# Fitting an antibody to a Salmonella regulatory protein

A histidine sits in a short loop of this target, just past the end of a helix and beside an aspartate and a proline. Its ring can stack against other side chains or take part in hydrogen bonds, which gives a binder several ways to approach it. The target is a regulatory protein from Salmonella enterica, possibly just one domain of it, and the binder is an antibody Fv, made of heavy-chain and light-chain variable domains.

Target sequence: MNLLQMDMNLLKVLYVLLETGSTGKTAQKLALSPSAVSHALMRLRDALHDPLFRREGNRQIPTPYAQALRDKLTPVFVSLNGGAVWR

Starting antibody: VH: QVQLRESGPGLVKPSQTLSLTCTVSGDSNNIDDYPWNWIRQRPGRGLEWIGYIFATGSRNYNPSLRSRIAISLETAKNQLSLRLSSVSAADTAIYYCARRTPGLDGFNVLAFLEFWGQGTLVTVSS VL: DIQMTQSPSSLSASVGDRVTITCRASHNINNNLNWYQQKPGKAPKLLIYAASTLQSGVPSRFSGSGSRTDFTLTISSLQPEDFAAYYCQQYYNSPWTFGQGTRLEIK

Every structure here is computed, as is every verdict on whether a substitution helps, harms or leaves binding alone; nothing is measured. Residues are numbered sequentially along each chain, not by an antibody convention. Each variant is compared with the parent sequence, meaning the best design up to that point.

In the starting model, heavy-chain CDR-H3 reaches from the target's His49 to its N-terminus and the helix carrying Lys72 and Val76. CDR-H2 lies against target Arg45, Asp50 and Pro51, while heavy-chain Asp33 in CDR-H1 forms a salt bridge with target Arg54.

## Around the target's histidine loop

For the heavy-chain P102W variant, the predicted strength of binding shrinks. In the parent sequence, this CDR-H3 proline rests against target Asp50 and Tyr65. With tryptophan, the antibody has no reliable modelled placement, so there are no new contacts to inspect. The large indole may not fit here, or the loop may miss the backbone restraint that proline supplies.

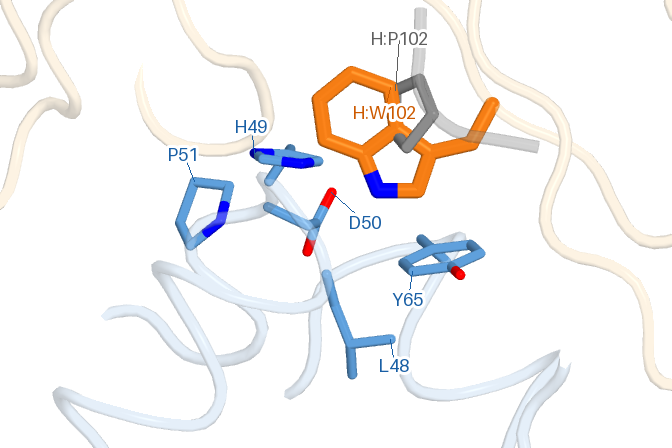
Heavy-chain P102W near target Leu48, His49, Asp50, Pro51 and Tyr65, with the old side chain in gray, the new one in orange and target residues in blue. Throughout, dashed lines are the polar contacts of just the one model drawn; the text goes by what most predictions agree on, which may be fewer bonds.

Predicted affinity improves after light-chain S94R. The serine in CDR-L3 has no consistent contact with the target, whereas arginine forms a salt bridge with target Asp46 and lies against His49. Its length and positive charge probably let it reach a carboxylate that serine cannot. This variant becomes the parent sequence.

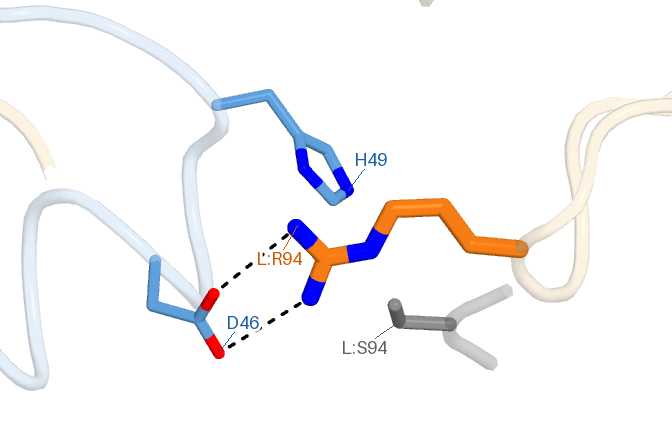
Light-chain S94R with target Asp46 and His49.

I'd call the combination of heavy-chain F54Y, heavy-chain T56N and light-chain R94Y a heavy loser for predicted binding. Beforehand, heavy-chain Phe54 covers target Arg45, Asp50 and Pro51, heavy-chain Thr56 grazes Arg45, Pro51 and Phe53, and light-chain Arg94 pairs with Asp46. Afterwards, the complex cannot be modelled with confidence. Tyrosine cannot reproduce the arginine's salt bridge, but with all three substitutions made together, none can be singled out for blame.

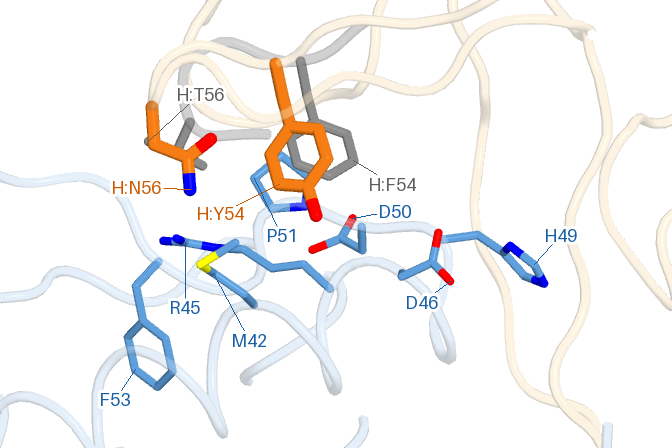
Heavy-chain F54Y and T56N with target Met42, Arg45, Asp46, His49, Asp50, Pro51 and Phe53.

With heavy-chain P102S, the binder is expected to bind less tightly. Both proline and serine touch target Tyr65, so the contacts do not explain the drop. Since a small replacement and a bulky one both fare worse, crowding cannot be the whole story. A reason that fits both is that proline's ring holds CDR-H3 in a useful shape.

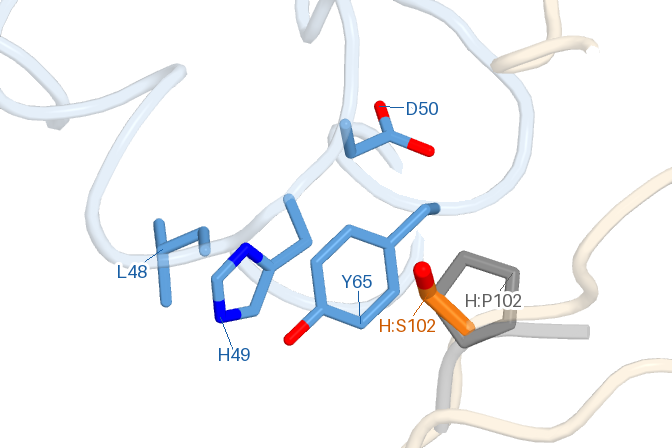
Heavy-chain P102S with target Leu48, His49, Asp50 and Tyr65.

For the heavy-chain F54H variant, computed binding strength falls sharply. Histidine at this CDR-H2 position still meets target Arg45 and Pro51 but loses phenylalanine's contact with Asp50. A smaller, more polar ring is probably a poorer cover for the target's proline and the hydrocarbon stretch of its arginine. Being aromatic does not appear to be enough.

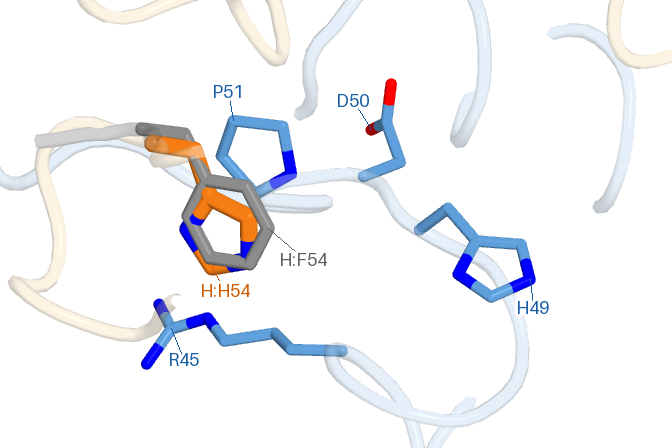
Heavy-chain F54H with target Arg45, His49, Asp50 and Pro51.

Modelled affinity is reduced after heavy-chain T56D. Threonine only brushes target Arg45, Pro51 and Phe53, while aspartate makes a salt bridge with Arg45. Elsewhere, heavy-chain Phe54 gains contact with target His49, and light-chain Arg94 hydrogen-bonds to His49 and packs against Asp46. These gains leave the outcome unexplained. A charged group may cost more to strip of water than its new pairing repays, so a salt bridge alone is no proof of progress.

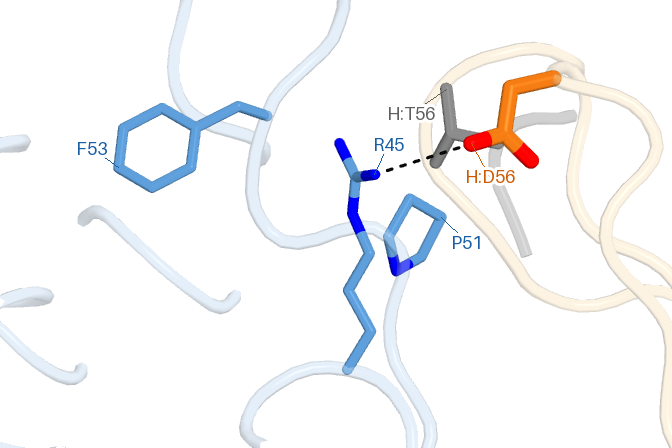
Heavy-chain T56D with target Arg45, Pro51 and Phe53.

## The target's N-terminal patch and the loop across from it

I'd call heavy-chain P35A, heavy-chain F107W and light-chain N31S, made together, a predicted winner for binding the target. At heavy-chain position 107 in CDR-H3, tryptophan keeps phenylalanine's backbone hydrogen bond with target Leu3 and packs against the same Leu3, Leu4, Lys72 and Val76. Heavy-chain Pro35 skims target His49, Asp50 and Pro51, and the alanine skims only Pro51. Light-chain position 31, in CDR-L1, has no lasting contact in either form.

A broader ring could cover the largely hydrophobic patch more fully, but this variant cannot assign the credit. All three substitutions enter the parent sequence.

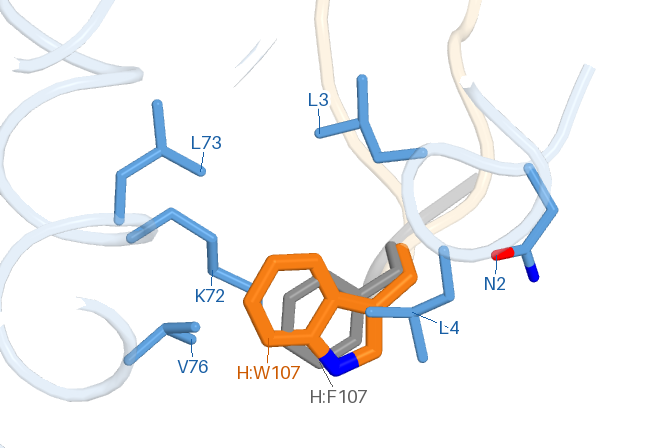
Heavy-chain F107W with target Asn2, Leu3, Leu4, Lys72, Leu73 and Val76.

With heavy-chain Y52K, the binder is expected to bind about as tightly as before. The CDR-H2 tyrosine makes only glancing contact with target Asp46, and lysine makes no stable contact. A positive charge near that aspartate might look promising, but no salt bridge forms. The parent sequence keeps its tyrosine.

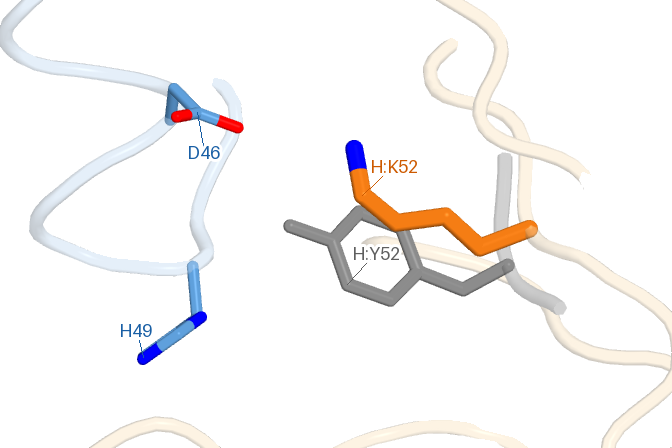
Heavy-chain Y52K with target Asp46 and His49.

For the heavy-chain F54G variant, predicted binding weakens. Removing the ring removes its packing against target Arg45, Asp50 and Pro51, and glycine offers nothing in exchange. Together with the histidine result, this suggests that the surface rewards a sizeable nonpolar ring. The penalty is milder than for histidine, so lost contact area alone is unlikely to account for both, although the two have different parent sequences.

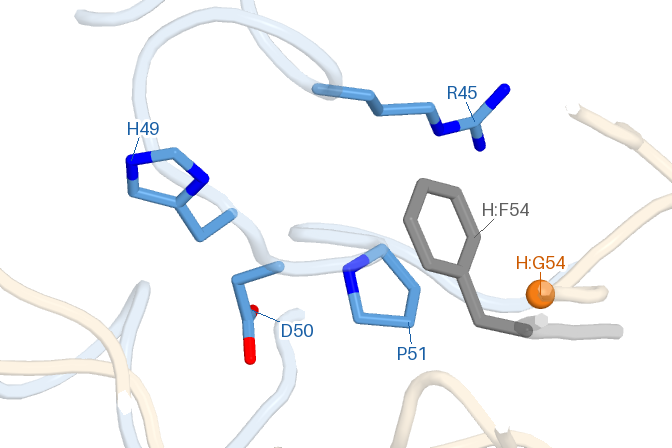
Heavy-chain F54G with target Arg45, His49, Asp50 and Pro51.

Computed affinity is greatly reduced after heavy-chain R100F. This CDR-H3 arginine lies against target His49 and hydrogen-bonds to its backbone, whereas phenylalanine holds no dependable contact. A backbone carbonyl needs a hydrogen-bond donor, and the likely problem is that a phenyl ring, for all its bulk, has none.

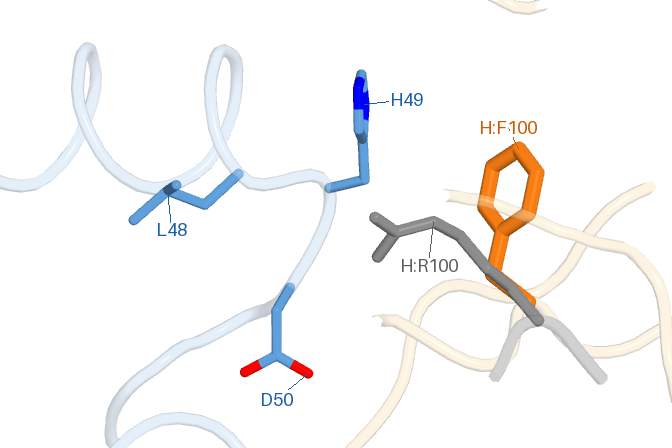
Heavy-chain R100F with target Leu48, His49 and Asp50.

I'd call heavy-chain W107L a loser for modelled binding. Leucine preserves the backbone hydrogen bond with target Leu3 and the packing against Leu3 and Leu4, but gives up tryptophan's contacts with Lys72 and Val76. It is suitably hydrophobic, yet apparently too small to span the patch from the N-terminus to the neighbouring helix.

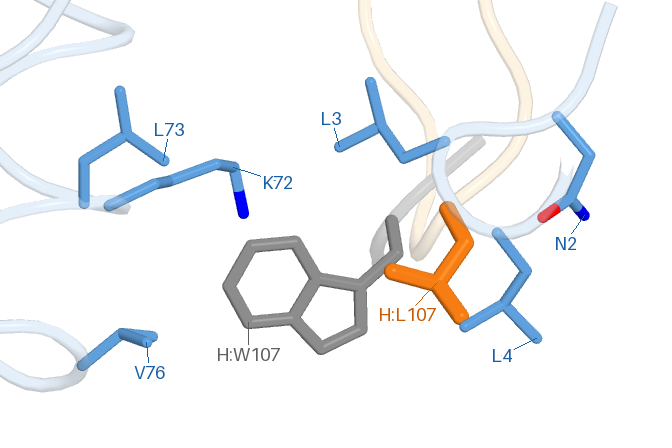
Heavy-chain W107L with target Asn2, Leu3, Leu4, Lys72, Leu73 and Val76.

With heavy-chain R100G, the binder is expected to bind far less tightly. Glycine has no side chain to replace the arginine's packing and hydrogen bond at target His49, and no trustworthy arrangement of the complex emerges. Both a large nonpolar residue and a minimal one do badly here, which points to a need for arginine's combination of reach and polar chemistry.

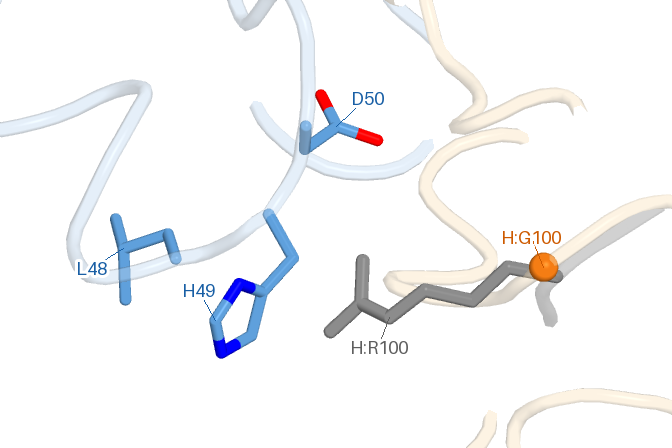
Heavy-chain R100G, with the variant laid onto the earlier design's pose, beside target Leu48, His49 and Asp50.

## Near the target's Pro51 and along its Lys72 helix

For the heavy-chain A55G variant, the predicted strength of binding grows. Alanine at this CDR-H2 position has no regular contact with the target. Glycine just grazes target Pro51, and heavy-chain Asn30 in CDR-H1 now packs against target Arg54. Such modest changes suggest an indirect effect: glycine permits backbone angles that alanine disfavors and may let the loops settle more comfortably. The substitution joins the parent sequence.

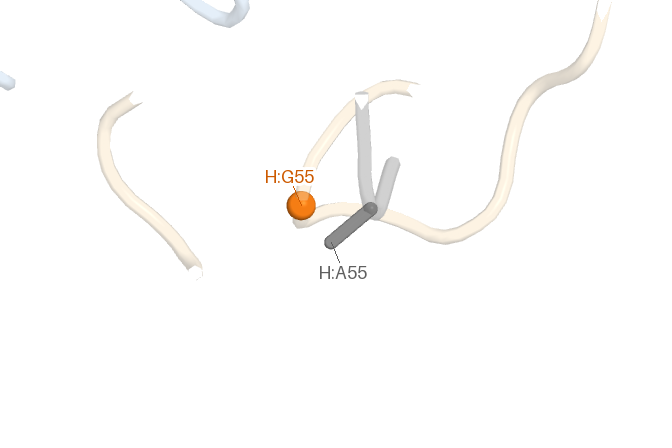
Heavy-chain A55G, with no target residue close enough to be drawn.

Predicted affinity is reduced after heavy-chain W107F, which restores the starting residue. Phenylalanine keeps the backbone hydrogen bond to target Leu3 and the packing against Leu3 and Leu4, but loses Lys72 and Val76. Heavy-chain Gly106 also loses its backbone hydrogen bond to target Lys72, and heavy-chain Phe54 slips out of contact with His49.

This variant isolates position 107 and supports a real contribution from tryptophan in the model. Phenylalanine does reach Lys72 and Val76 in the starting design, so the inference is that the larger ring holds the whole patch more dependably.

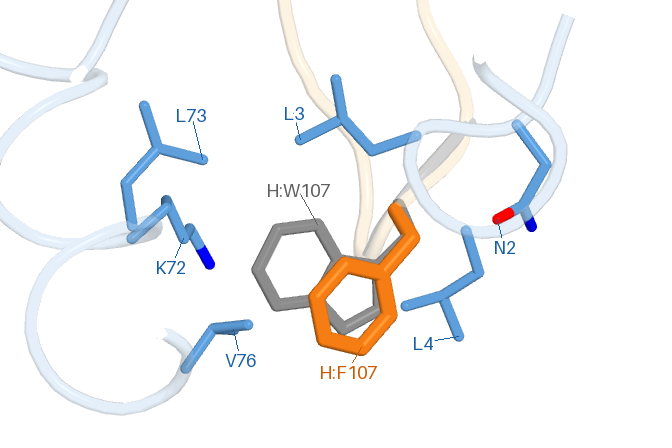
Heavy-chain W107F with target Asn2, Leu3, Leu4, Lys72, Leu73 and Val76.

I'd call heavy-chain Y34F roughly neutral for predicted binding. The CDR-H1 tyrosine lightly touches target Pro51 and Pro64, while phenylalanine brushes only Pro51. The hydroxyl seems to contribute little, and the parent sequence stays as it is.

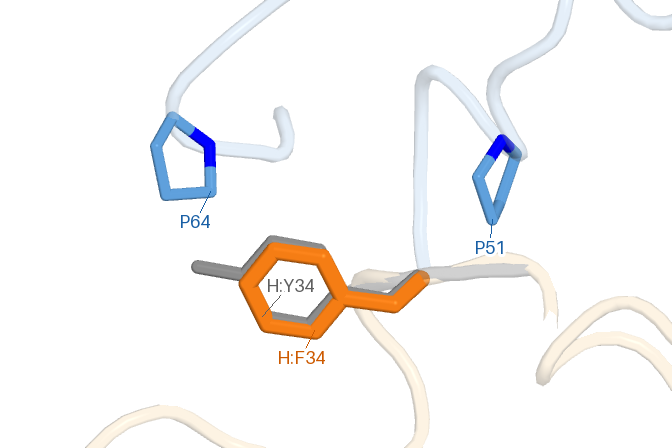
Heavy-chain Y34F with target Pro51 and Pro64.

With heavy-chain L104Y, the binder is expected to bind much less tightly. The CDR-H3 leucine sits against target Leu3 and Lys72. Tyrosine keeps Lys72 but leaves Leu3, packing against Ala68 and Leu69 and hydrogen-bonding to the Ala68 backbone.

The changes spread beyond this position. Heavy-chain Tyr52 gains a hydrogen bond to target His49, and heavy-chain Arg100 gains hydrogen bonds to the backbone of Leu48 and His49. Meanwhile, heavy-chain Pro102 loses target His49 and Asp50, and heavy-chain Gly103 loses its backbone hydrogen bond to Tyr65. The longer side chain probably displaces CDR-H3, at a cost that the new hydrogen bonds do not cover.

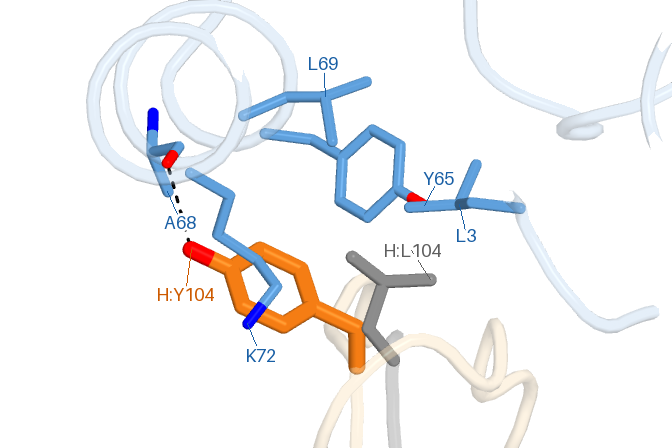
Heavy-chain L104Y with target Leu3, Tyr65, Ala68, Leu69 and Lys72.

## The interface as a whole

The best design carries heavy-chain P35A, A55G and F107W with light-chain N31S and S94R. It is predicted to bind far better than the starting antibody, and its interface is modelled with confidence.

Its sequence: VH: QVQLRESGPGLVKPSQTLSLTCTVSGDSNNIDDYAWNWIRQRPGRGLEWIGYIFGTGSRNYNPSLRSRIAISLETAKNQLSLRLSSVSAADTAIYYCARRTPGLDGWNVLAFLEFWGQGTLVTVSS VL: DIQMTQSPSSLSASVGDRVTITCRASHNINSNLNWYQQKPGKAPKLLIYAASTLQSGVPSRFSGSGSRTDFTLTISSLQPEDFAAYYCQQYYNRPWTFGQGTRLEIK

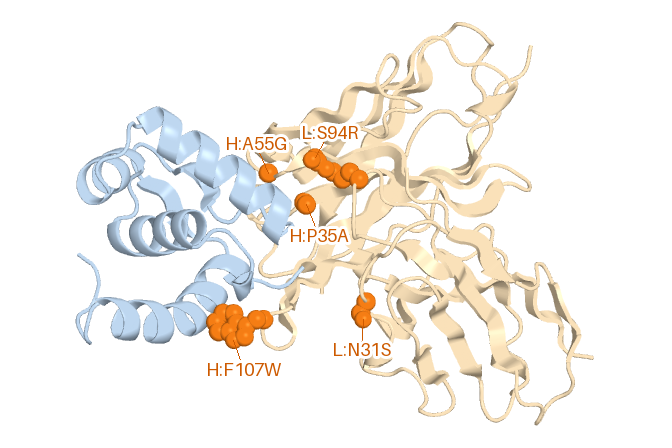
The whole final complex, with the target in pale blue, the binder in pale orange and the side chains that differ from the start as orange spheres.

Around the target's histidine loop, the predictions favor arginine at heavy-chain position 100 against His49, arginine at light-chain position 94 to pair with Asp46, and phenylalanine at heavy-chain position 54 over Arg45, Asp50 and Pro51. They also prefer proline at heavy-chain position 102 and glycine at 55, probably for loop shape.

At the target's N-terminal patch, they favor tryptophan at heavy-chain position 107, spanning Leu3, Leu4, Lys72 and Val76, with a compact leucine at 104. CDR-H3 backbone hydrogen bonds to target Met1, Leu3, Tyr65 and Lys72 complete this side. The salt bridge from heavy-chain Asp33 to target Arg54 is present in both the starting and final models, though no variant tests it. Heavy-chain positions 34 and 52 tolerate the substitutions tried, while heavy-chain P35A and light-chain N31S have no separately established value.

On the heavy chain, the predictions argue against replacing Arg100 or Pro102, putting a smaller or more polar residue at 54, shrinking 107, or placing tyrosine at 104 or aspartate at 56. They favor keeping the existing packing intact over adding a salt bridge or hydrogen bond for its own sake.